# Editing a minibinder against an archaeal zinc ribbon protein

The target, a ChsH2 rubredoxin-like zinc ribbon domain-containing protein: MNFDTELENGNFIVAECKHCQKIVWPPSDFCNKCFRDVSWRKGAHEGKIIEFSRKNDSYFCLIEIEKSIRLIGKLSRGIPVEGQQVKIEKCGIENKNYNFEISLL

The starting binder, 92 residues long: MDDEEFRNNKKVKVWIFEQFFQQQVNQVLQIMKQGNVPPSRQRKVRAELKEKEKGQEEIAEKVKTMSWAEIEQVMAPFHEEFEEIVKRALAQ

Computed backbone of the complex, before any changes:
């Protein structure tokens, strides 16, 4: 399973350690704690805002998903508040960077 | 806030540093698996990585108050150390 390929196709997947049953983030084929193979599954799309900043008419948001994944998402509508719940609407790769679009719940 | 304010936020700086560190660790582990490194050498490398992880936690707290110039000064030695670990892992 290739995280970059799946993300480029719009599929957000996460690595889970078969032994530790913890999420491996950043994504990897191997657990960085026990060095065992991971299994891949669809990642949760709901999360919460940790921090944010405004850029033009949108916001960059650092969000937390499944209590252990942190990533940057772009919010194009609404005004975020720390702790507010969000949802990943789209994901992909743009200019060699991971790209997540989010909305407020 | 704007992009500059976002990057200077304490939580964002810590997150960037932690992402960098974990990406380096993941890369070393991947290289060892792909390179069929012998188990005894793998154990040595994993012990080295565990020692780096202990130091990383203390540095992550300090990153909150560092400038980006200071953070880059901390990150550069880690990159060099991880490259050396890879070289040893792949050697006979």
């Amino acid at each position: 399973m290739n995280f970059d390929t799946e993300l480029e196709n719009g599929n957000f997947i996460v690595a889970e350690c078969k032994h530790c049953q913890k999420i491996v983030w950043p994504p990897s084929d191997f657990c960085n704690k026990c060095f065992r193979d991971v299994s891949w599954r669809k990642g949760a799309h709901e999360g919460k805002i940790i921090e944010f900043s405004r850029k033009n008419d949108s916001y960059f948001c650092l969000i937390e998903i499944e209590k252990s994944i942190r990533l940057i998402g772009k919010l194009s509508r609404g005004i975020p508040v720390e702790g507010q719940q969000v949802k990943i609407e789209k994901c992909g790769i743009e200019n060699k960077n991971y790209n997540f679009e989010i909305s407020l719940l | 806030m704007d992009d500059e304010e976002f990057r200077n936020n304490k939580k964002v700086k810590v997150w960037i540093f932690e992402q960098f560190f974990q990406q380096q660790v993941n890369q070393v582990l991947q290289i060892m698996k792909q390179g069929n490194v012998p188990p005894s050498r793998q154990r040595k490398v994993r012990a080295e990585l565990k020692e780096k992880e202990k130091g990383q936690e203390e540095i992550a707290e300090k990153v909150k108050t560092m400038s980006w110039a200071e953070i880059e000064q901390v990150m550069a030695p880690f990159h060099e150390e991880f490259e050396e670990i890879v070289k040893r892992a792949l050697a006979q």

The site has two parts. The target's strands present Ile50, Glu51, Phe52, Ser53, Phe60, Leu62, Arg70 and Ile72 to the binder's opening loop and early first helix. The target's loops present Pro26, Ser28, Phe30, Asn32 and Phe35 further along that helix, and the second helix also reaches Phe35.

All structures and binding effects here are computed and would need confirming by experiment. Each mutant edits the parent, the best binder so far, and is compared with it.

## 1. K11N/K33E/R46A

Binder Lys11 forms a salt bridge with target Glu51, binder Lys33 meets target Phe30 and Phe35, and binder Arg46 also meets Phe35. What does removing these positive charges do?

Prediction: The mutant underperforms in silico. Asn11 loses the salt bridge, Glu33 loses Phe35, and binder Gln30 leaves Phe30. Any of these losses may contribute.

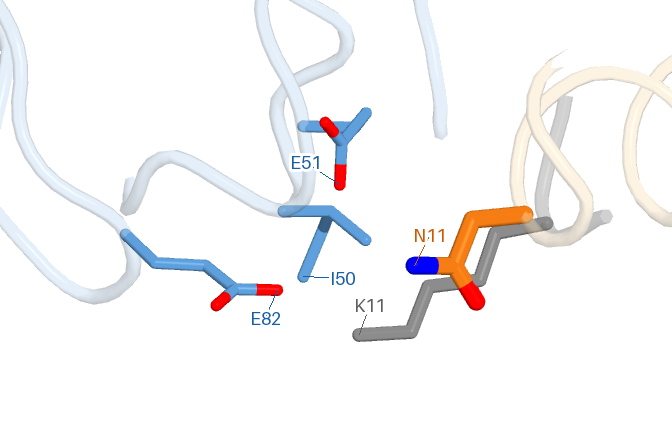
K11N near target Ile50 and Glu51, with the old side chain gray, the new one orange and target residues blue. Only one of the repeated predictions is pictured each time, with dashes for its possible hydrogen bonds; the text follows the consensus of the predictions, so the two can differ.

## 2. D2G/E53R

Binder Asp2 and Glu53 have no stable target partners. Does replacing these acids matter?

Prediction: The pair is predicted to weaken binding. Gly2 makes a backbone hydrogen bond to target Ser53 and Arg53 grazes target Asn32 and Lys33, but binder Gln30 leaves target Phe30. Glycine's flexibility may make the loop costlier to order.

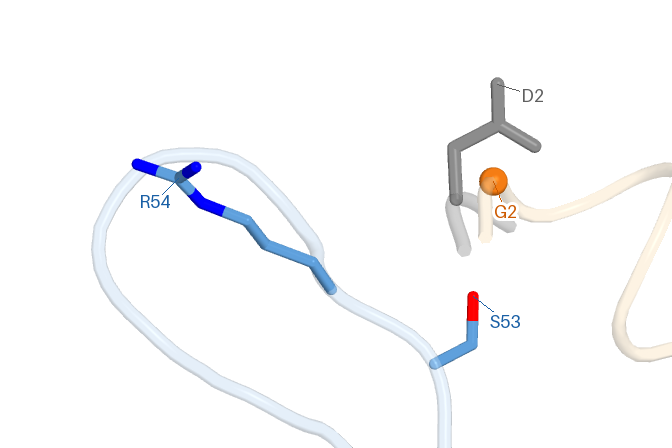
D2G beside target Ser53 and Arg54.

## 3. N26K/E53D

Binder Asn26 hydrogen-bonds to the target's Pro26 backbone and rests against its Ser28, while binder Glu53 is unengaged. What follows from lengthening one and shortening the other?

Prediction: Computed binding is about level, so the parent stays. Lys26 bonds to the target's Pro27 backbone instead, and Asp53 forms a salt bridge with target Lys33. Binder Leu29 loses target Asn32, so gains and losses may cancel.

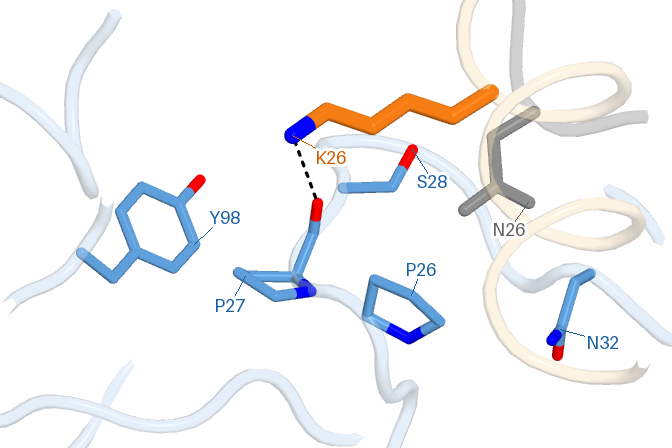
N26K among target Pro26, Pro27 and Ser28.

## 4. D2H/N26K

What if the same edit to binder Asn26, partner of target Pro26 and Ser28, comes with histidine replacing the binder's unengaged Asp2?

Prediction: This is a far poorer predicted binder, with no reliable placement on the target. Lys26 is tolerated in mutant 3, so either His2 may be harmful or Asp53 may have compensated there.

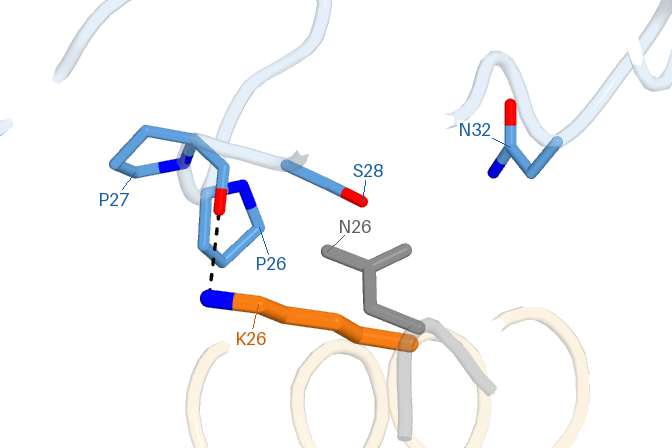
N26K with target Pro26, Pro27, Ser28 and Asn32.

## 5. F6I/L29S

Binder Phe6 nestles among target Phe52, Ser53, Phe60, Cys61, Leu62 and Ile72, and binder Leu29 touches target Asn32 and Phe35. How do smaller side chains fare?

Prediction: The mutant greatly underperforms in silico, and its position is uncertain. Shrinking hydrophobic groups at both parts of the site probably sacrifices too much buried surface.

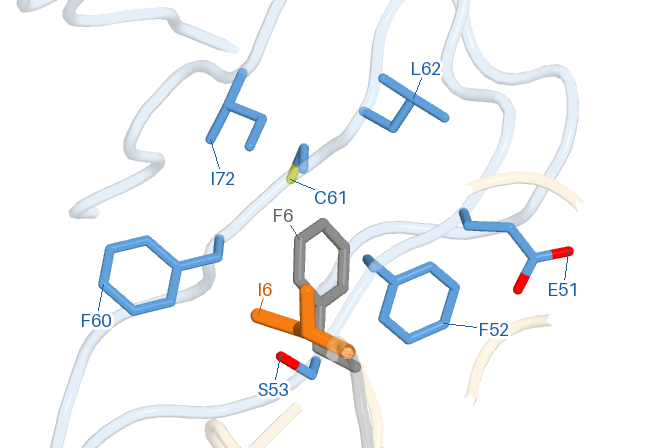
F6I laid onto the parent's pose, among target Phe52, Phe60, Leu62 and Ile72.

## 6. D2N/K11P/R46L

In the binder, Asp2 is unengaged, Lys11 pairs with target Glu51 and Arg46 meets target Phe35. What happens when all three change?

Prediction: The edits are predicted to weaken binding sharply, leaving no dependable binding mode. Proline is a plausible cause, since it removes the charge and backbone NH and may distort the start of the helix.

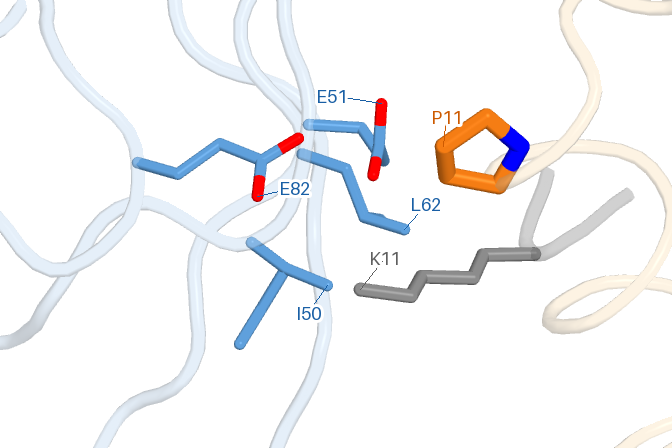
K11P superimposed on the parent's pose, near target Ile50, Glu51 and Leu62.

## 7. F6Y/V25A

Binder Phe6 sits in the target's hydrophobic strand patch, and binder Val25 skims target Asn32. What do an added hydroxyl and a trimmed valine do?

Prediction: The result is a much poorer predicted binder that cannot be placed with confidence. Burying a hydroxyl among nonpolar groups may be costly, although V25A could share the blame.

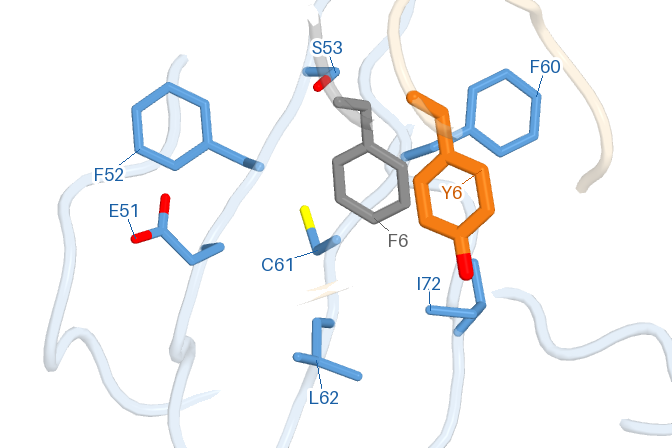
F6Y among target Phe52, Phe60, Leu62 and Ile72.

## 8. D2N/R46A

Binder Asp2 lacks a lasting contact, and binder Arg46 lies against target Phe35. How does neutralizing both play out?

Prediction: The mutant outperforms in silico and becomes the parent. Asn2 stays unengaged and Ala46 keeps Phe35. Binder Met1 takes over target Phe60 from binder Phe6, and binder Lys11 loses its bridge to target Glu51. These contacts do not readily explain the gain.

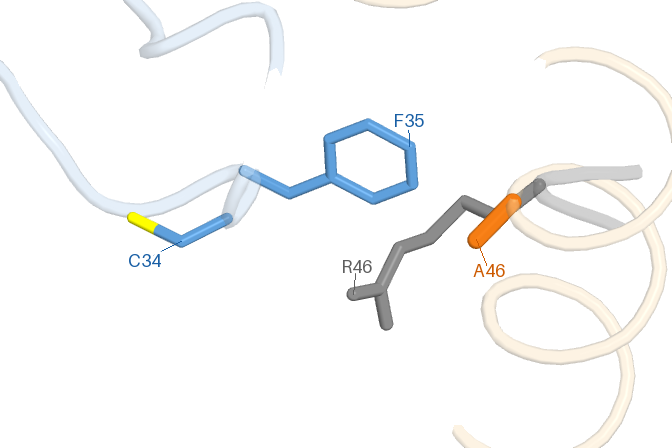
R46A beside target Cys34 and Phe35.

## 9. Q23M/L29Q

On the binder's first helix, Gln23 touches target Pro26, and Leu29 touches target Asn32 and Phe35. What if the polar position turns nonpolar, and the reverse?

Prediction: Binding is predicted to weaken greatly, even though Met23 keeps Pro26 and Gln29 adds hydrogen bonds to the target backbone at Cys31 and Asn32. Those bonds may not repay stripping water from an amide beside Phe35, but neither edit is isolated.

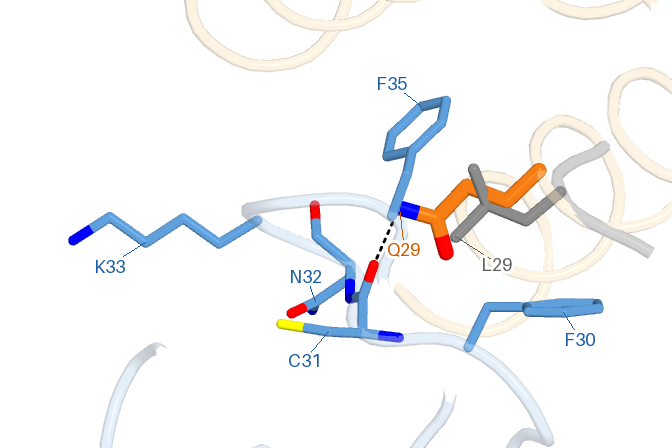
L29Q among target Phe30, Cys31, Asn32 and Phe35.

## 10. F6L/K33Q/L49M

Binder Phe6 covers target Glu51, Phe52, Ser53, Leu62 and Ile72. Binder Lys33 meets target Phe30, and binder Leu49 has no regular partner. How do these replacements compare?

Prediction: The mutant underperforms by a wide margin in silico. Leu6 reaches target Phe60 but gives up Glu51 and Leu62, while Gln33 keeps Phe30 and Met49 stays unengaged. As in mutant 5, losing the flat ring is the likeliest cause.

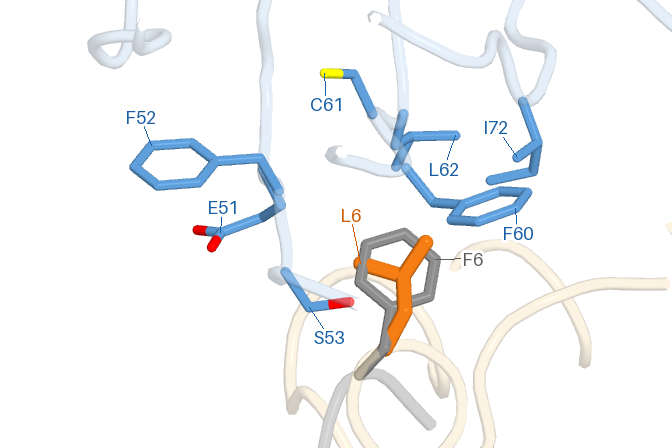
F6L facing target Phe52, Phe60, Leu62 and Ile72.

## 11. N2Y/A46Y

Binder Asn2 is unengaged, and binder Ala46 touches target Phe35. What does tyrosine do at both positions?

Prediction: This is a better predicted binder, and both edits carry forward. Tyr2 brushes target Phe60, while Tyr46 and now binder Lys50 lie against Phe35. Fuller coverage of that ring may explain the gain.

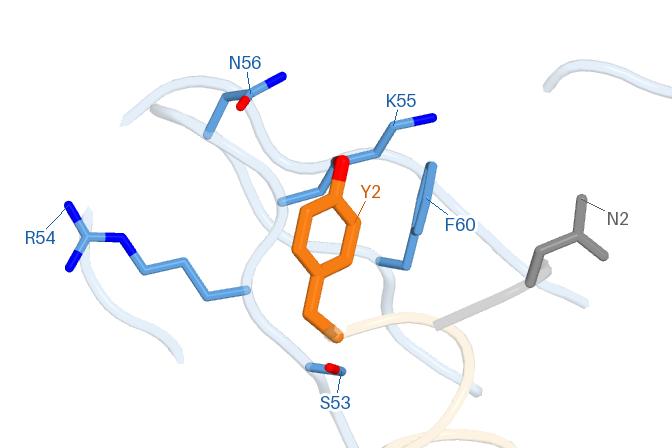
N2Y near target Lys55 and Phe60, with the old binder laid onto the new pose.

## 12. E5I/K11E/E53R

Binder Glu5 grazes target Ser53, binder Lys11 now touches target Ile50 and pairs with target Glu82, and binder Glu53 pairs with target Lys33. What comes of removing one charge and reversing two?

Prediction: The edits are predicted to strengthen binding and are kept. Ile5 meets target Lys55 and Phe60, and its backbone bonds to Ser53. Glu11 forms a salt bridge with target Arg70, while Arg53 only skims target Lys33. The backbone of binder residues 10 to 12 bonds to target Glu51, and binder Asn9 shifts its bond to the target's Phe52 backbone. This network probably outweighs the lost bridges.

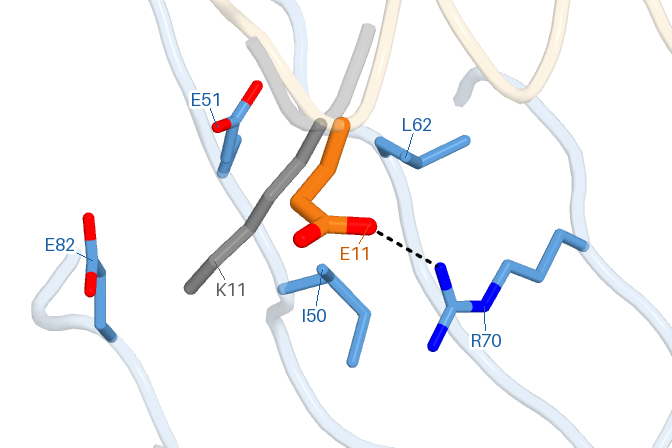
K11E among target Ile50, Glu51, Arg70 and Glu82.

## 13. N9D/V12I

Binder Asn9 touches target Glu51 and bonds to the target's Phe52 backbone. Binder Val12 meets target Leu62, with its backbone bonded to Glu51. How do an acid and a larger branch fit?

Prediction: The mutant underperforms in silico. Ile12 adds target Ile72, but Asp9 loses the Phe52 bond and brings negative charge close to Glu51. Repulsion likely outweighs the extra packing.

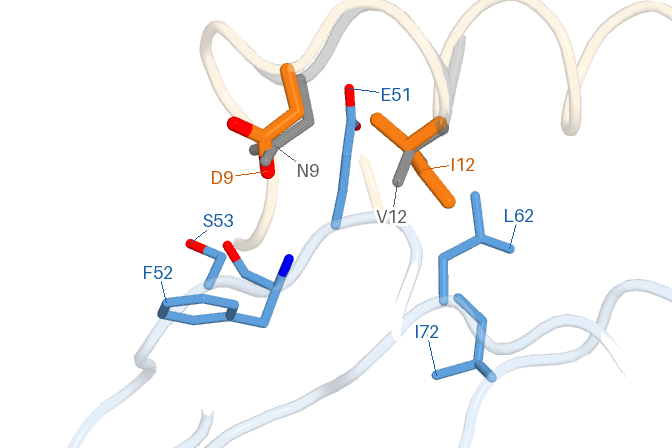
N9D/V12I beside target Glu51, Phe52, Leu62 and Ile72.

## 14. E11H/R53Q

Binder Glu11 contacts target Ile50 and Glu51 and pairs with target Arg70, while binder Arg53 skims target Lys33. Do their charges matter?

Prediction: This is a far poorer predicted binder. His11 keeps Ile50 and Glu51 but loses the bridge, and Gln53 disengages. The binder shifts, and its Leu29 leaves target Phe35, suggesting that the Arg70 pairing helps hold this arrangement.

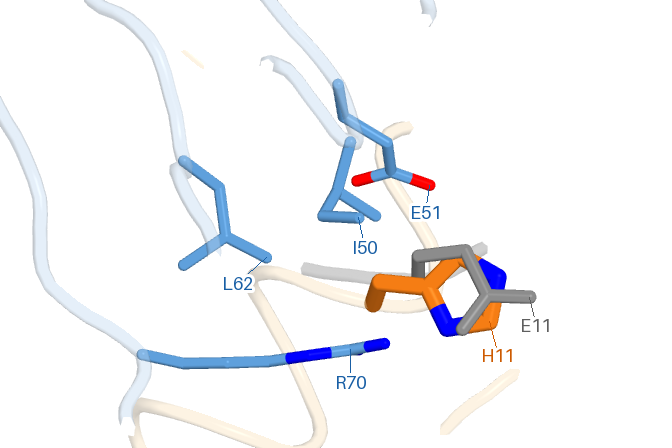
E11H with target Ile50, Glu51 and Arg70.

## 15. N9S/K33A

Binder Asn9 bonds to the target's Phe52 backbone, and binder Lys33 leans on target Phe30. What does shortening both do?

Prediction: Modelled binding is essentially unchanged, and the parent stays. Ser9 loses the bond but still touches target Glu51, and Ala33 keeps Phe30. The bond seems dispensable, which points toward charge as the trouble in mutant 13.

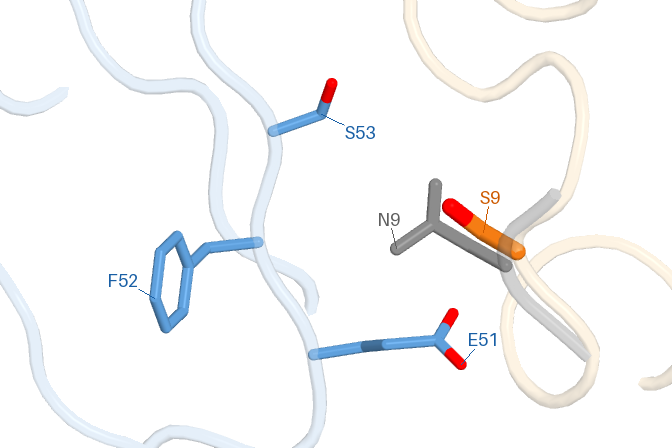
N9S beside target Glu51, Phe52 and Ser53.

## 16. R7P/Q22N

Binder Arg7 is an unengaged loop residue. Binder Gln22 touches target Pro26 and hydrogen-bonds to target Asn32. How do a proline and a shorter amide fare?

Prediction: The mutant outperforms in silico and becomes the parent. Pro7 grazes target Ser53, Asn22 touches Asn32 without the bond, and binder Gln19 gains a hydrogen bond to target Trp25. Proline may steady the loop beside binder Phe6, though either edit could be responsible.

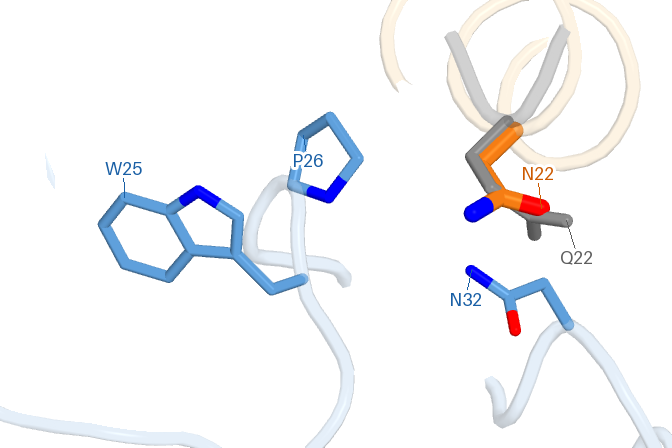
Q22N near target Trp25, Pro26 and Asn32.

## 17. V12L/Y46S

Binder Val12 rests against target Leu62, and binder Tyr46 against target Phe35. What if the first grows and the second shrinks?

Prediction: The pair is predicted to weaken binding. Leu12 keeps its backbone bond to target Glu51 but loses Leu62, while Ser46 still touches Phe35. Leucine may fit less well than valine, and serine probably covers less of the ring.

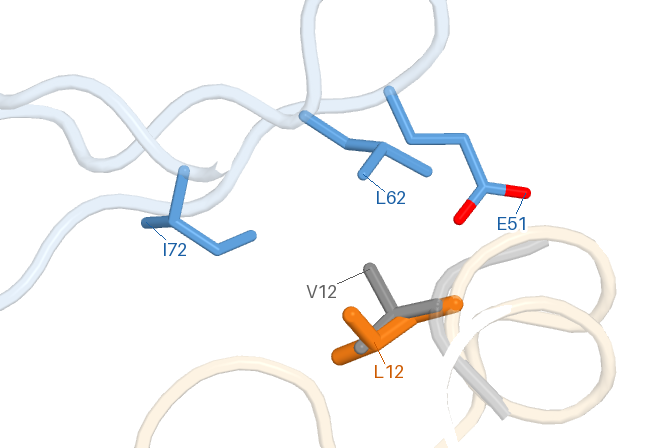
V12L facing target Glu51, Leu62 and Ile72.

## 18. V12E/K33E

Binder Val12 engages target Glu51 and Leu62, and binder Lys33 meets target Phe30. What does glutamate do in both places?

Prediction: A poorer predicted binder results. Glu33 keeps Phe30, but Glu12 loses both partners and merely brushes target Arg70. Binder Lys10 also loses its backbone bond to Glu51. A charge at this hydrophobic spot likely unsettles the network.

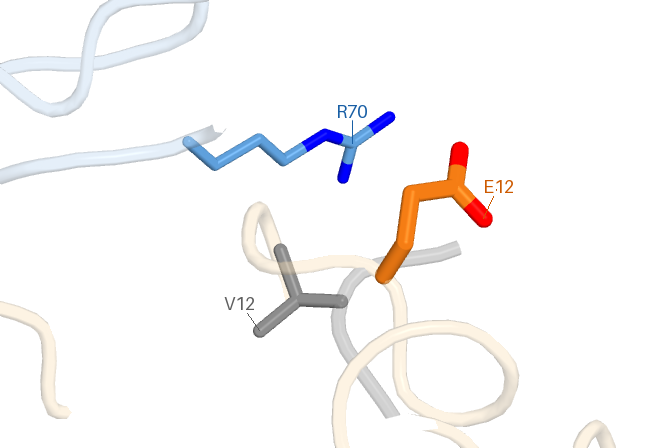
V12E near target Arg70, with the old binder laid onto the new pose.

## 19. D3S/Q19N

Binder Asp3 now has no stable partner, while binder Gln19 bonds to target Trp25 and touches target Pro26. Do smaller polar residues change anything?

Prediction: The mutant performs about equally in silico and is not kept. Asn19 retains Pro26 but loses Trp25. Binder Tyr2 gains target Ile72 and binder Asn26 bonds to target Asn32, perhaps compensating.

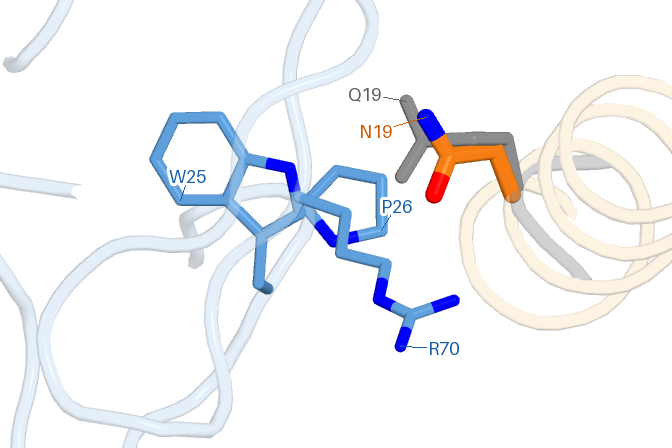
Q19N with target Trp25, Pro26 and Arg70.

## What the predictions favor

The best design is mutant 16, a far better predicted binder than the start, carrying D2Y/E5I/R7P/K11E/Q22N/R46Y/E53R.

Its sequence: MYDEIFPNNKEVKVWIFEQFFNQQVNQVLQIMKQGNVPPSRQRKVYAELKEKRKGQEEIAEKVKTMSWAEIEQVMAPFHEEFEEIVKRALAQ

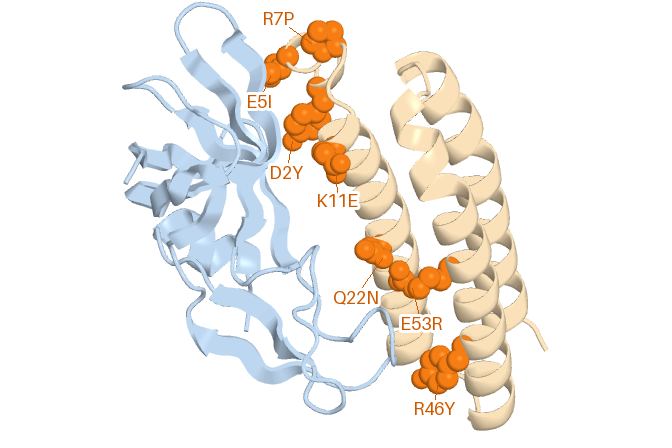
The final complex, with the target pale blue, the binder pale orange and side chains that differ from the start as orange spheres.

On the target's strands, the predictions favor hydrophobic packing edged by hydrogen bonds. Binder Phe6 covers target Phe52, Phe60 and Ile72, flanked by the binder's branched Ile5 and Val12. Binder Trp15, never edited, lies across target Leu62, Arg70 and Ile72. The binder backbone at positions 10 to 12 bonds to target Glu51, and an acid at 11 pairs with Arg70.

On the target's loops, they favor nonpolar and aromatic cover for Phe30 and Phe35, supplied by binder Leu29 and Tyr46 with their neighbors. Polar side chains at binder positions 19, 22 and 26 suit the surface around target Trp25, Pro26 and Asn32, with some latitude in length.

The predictions disfavor mutants that replace binder Phe6, make position 29 polar, put an acid at 9 or 12, or put proline or histidine at 11. Because every mutant combines edits, these preferences remain inferences.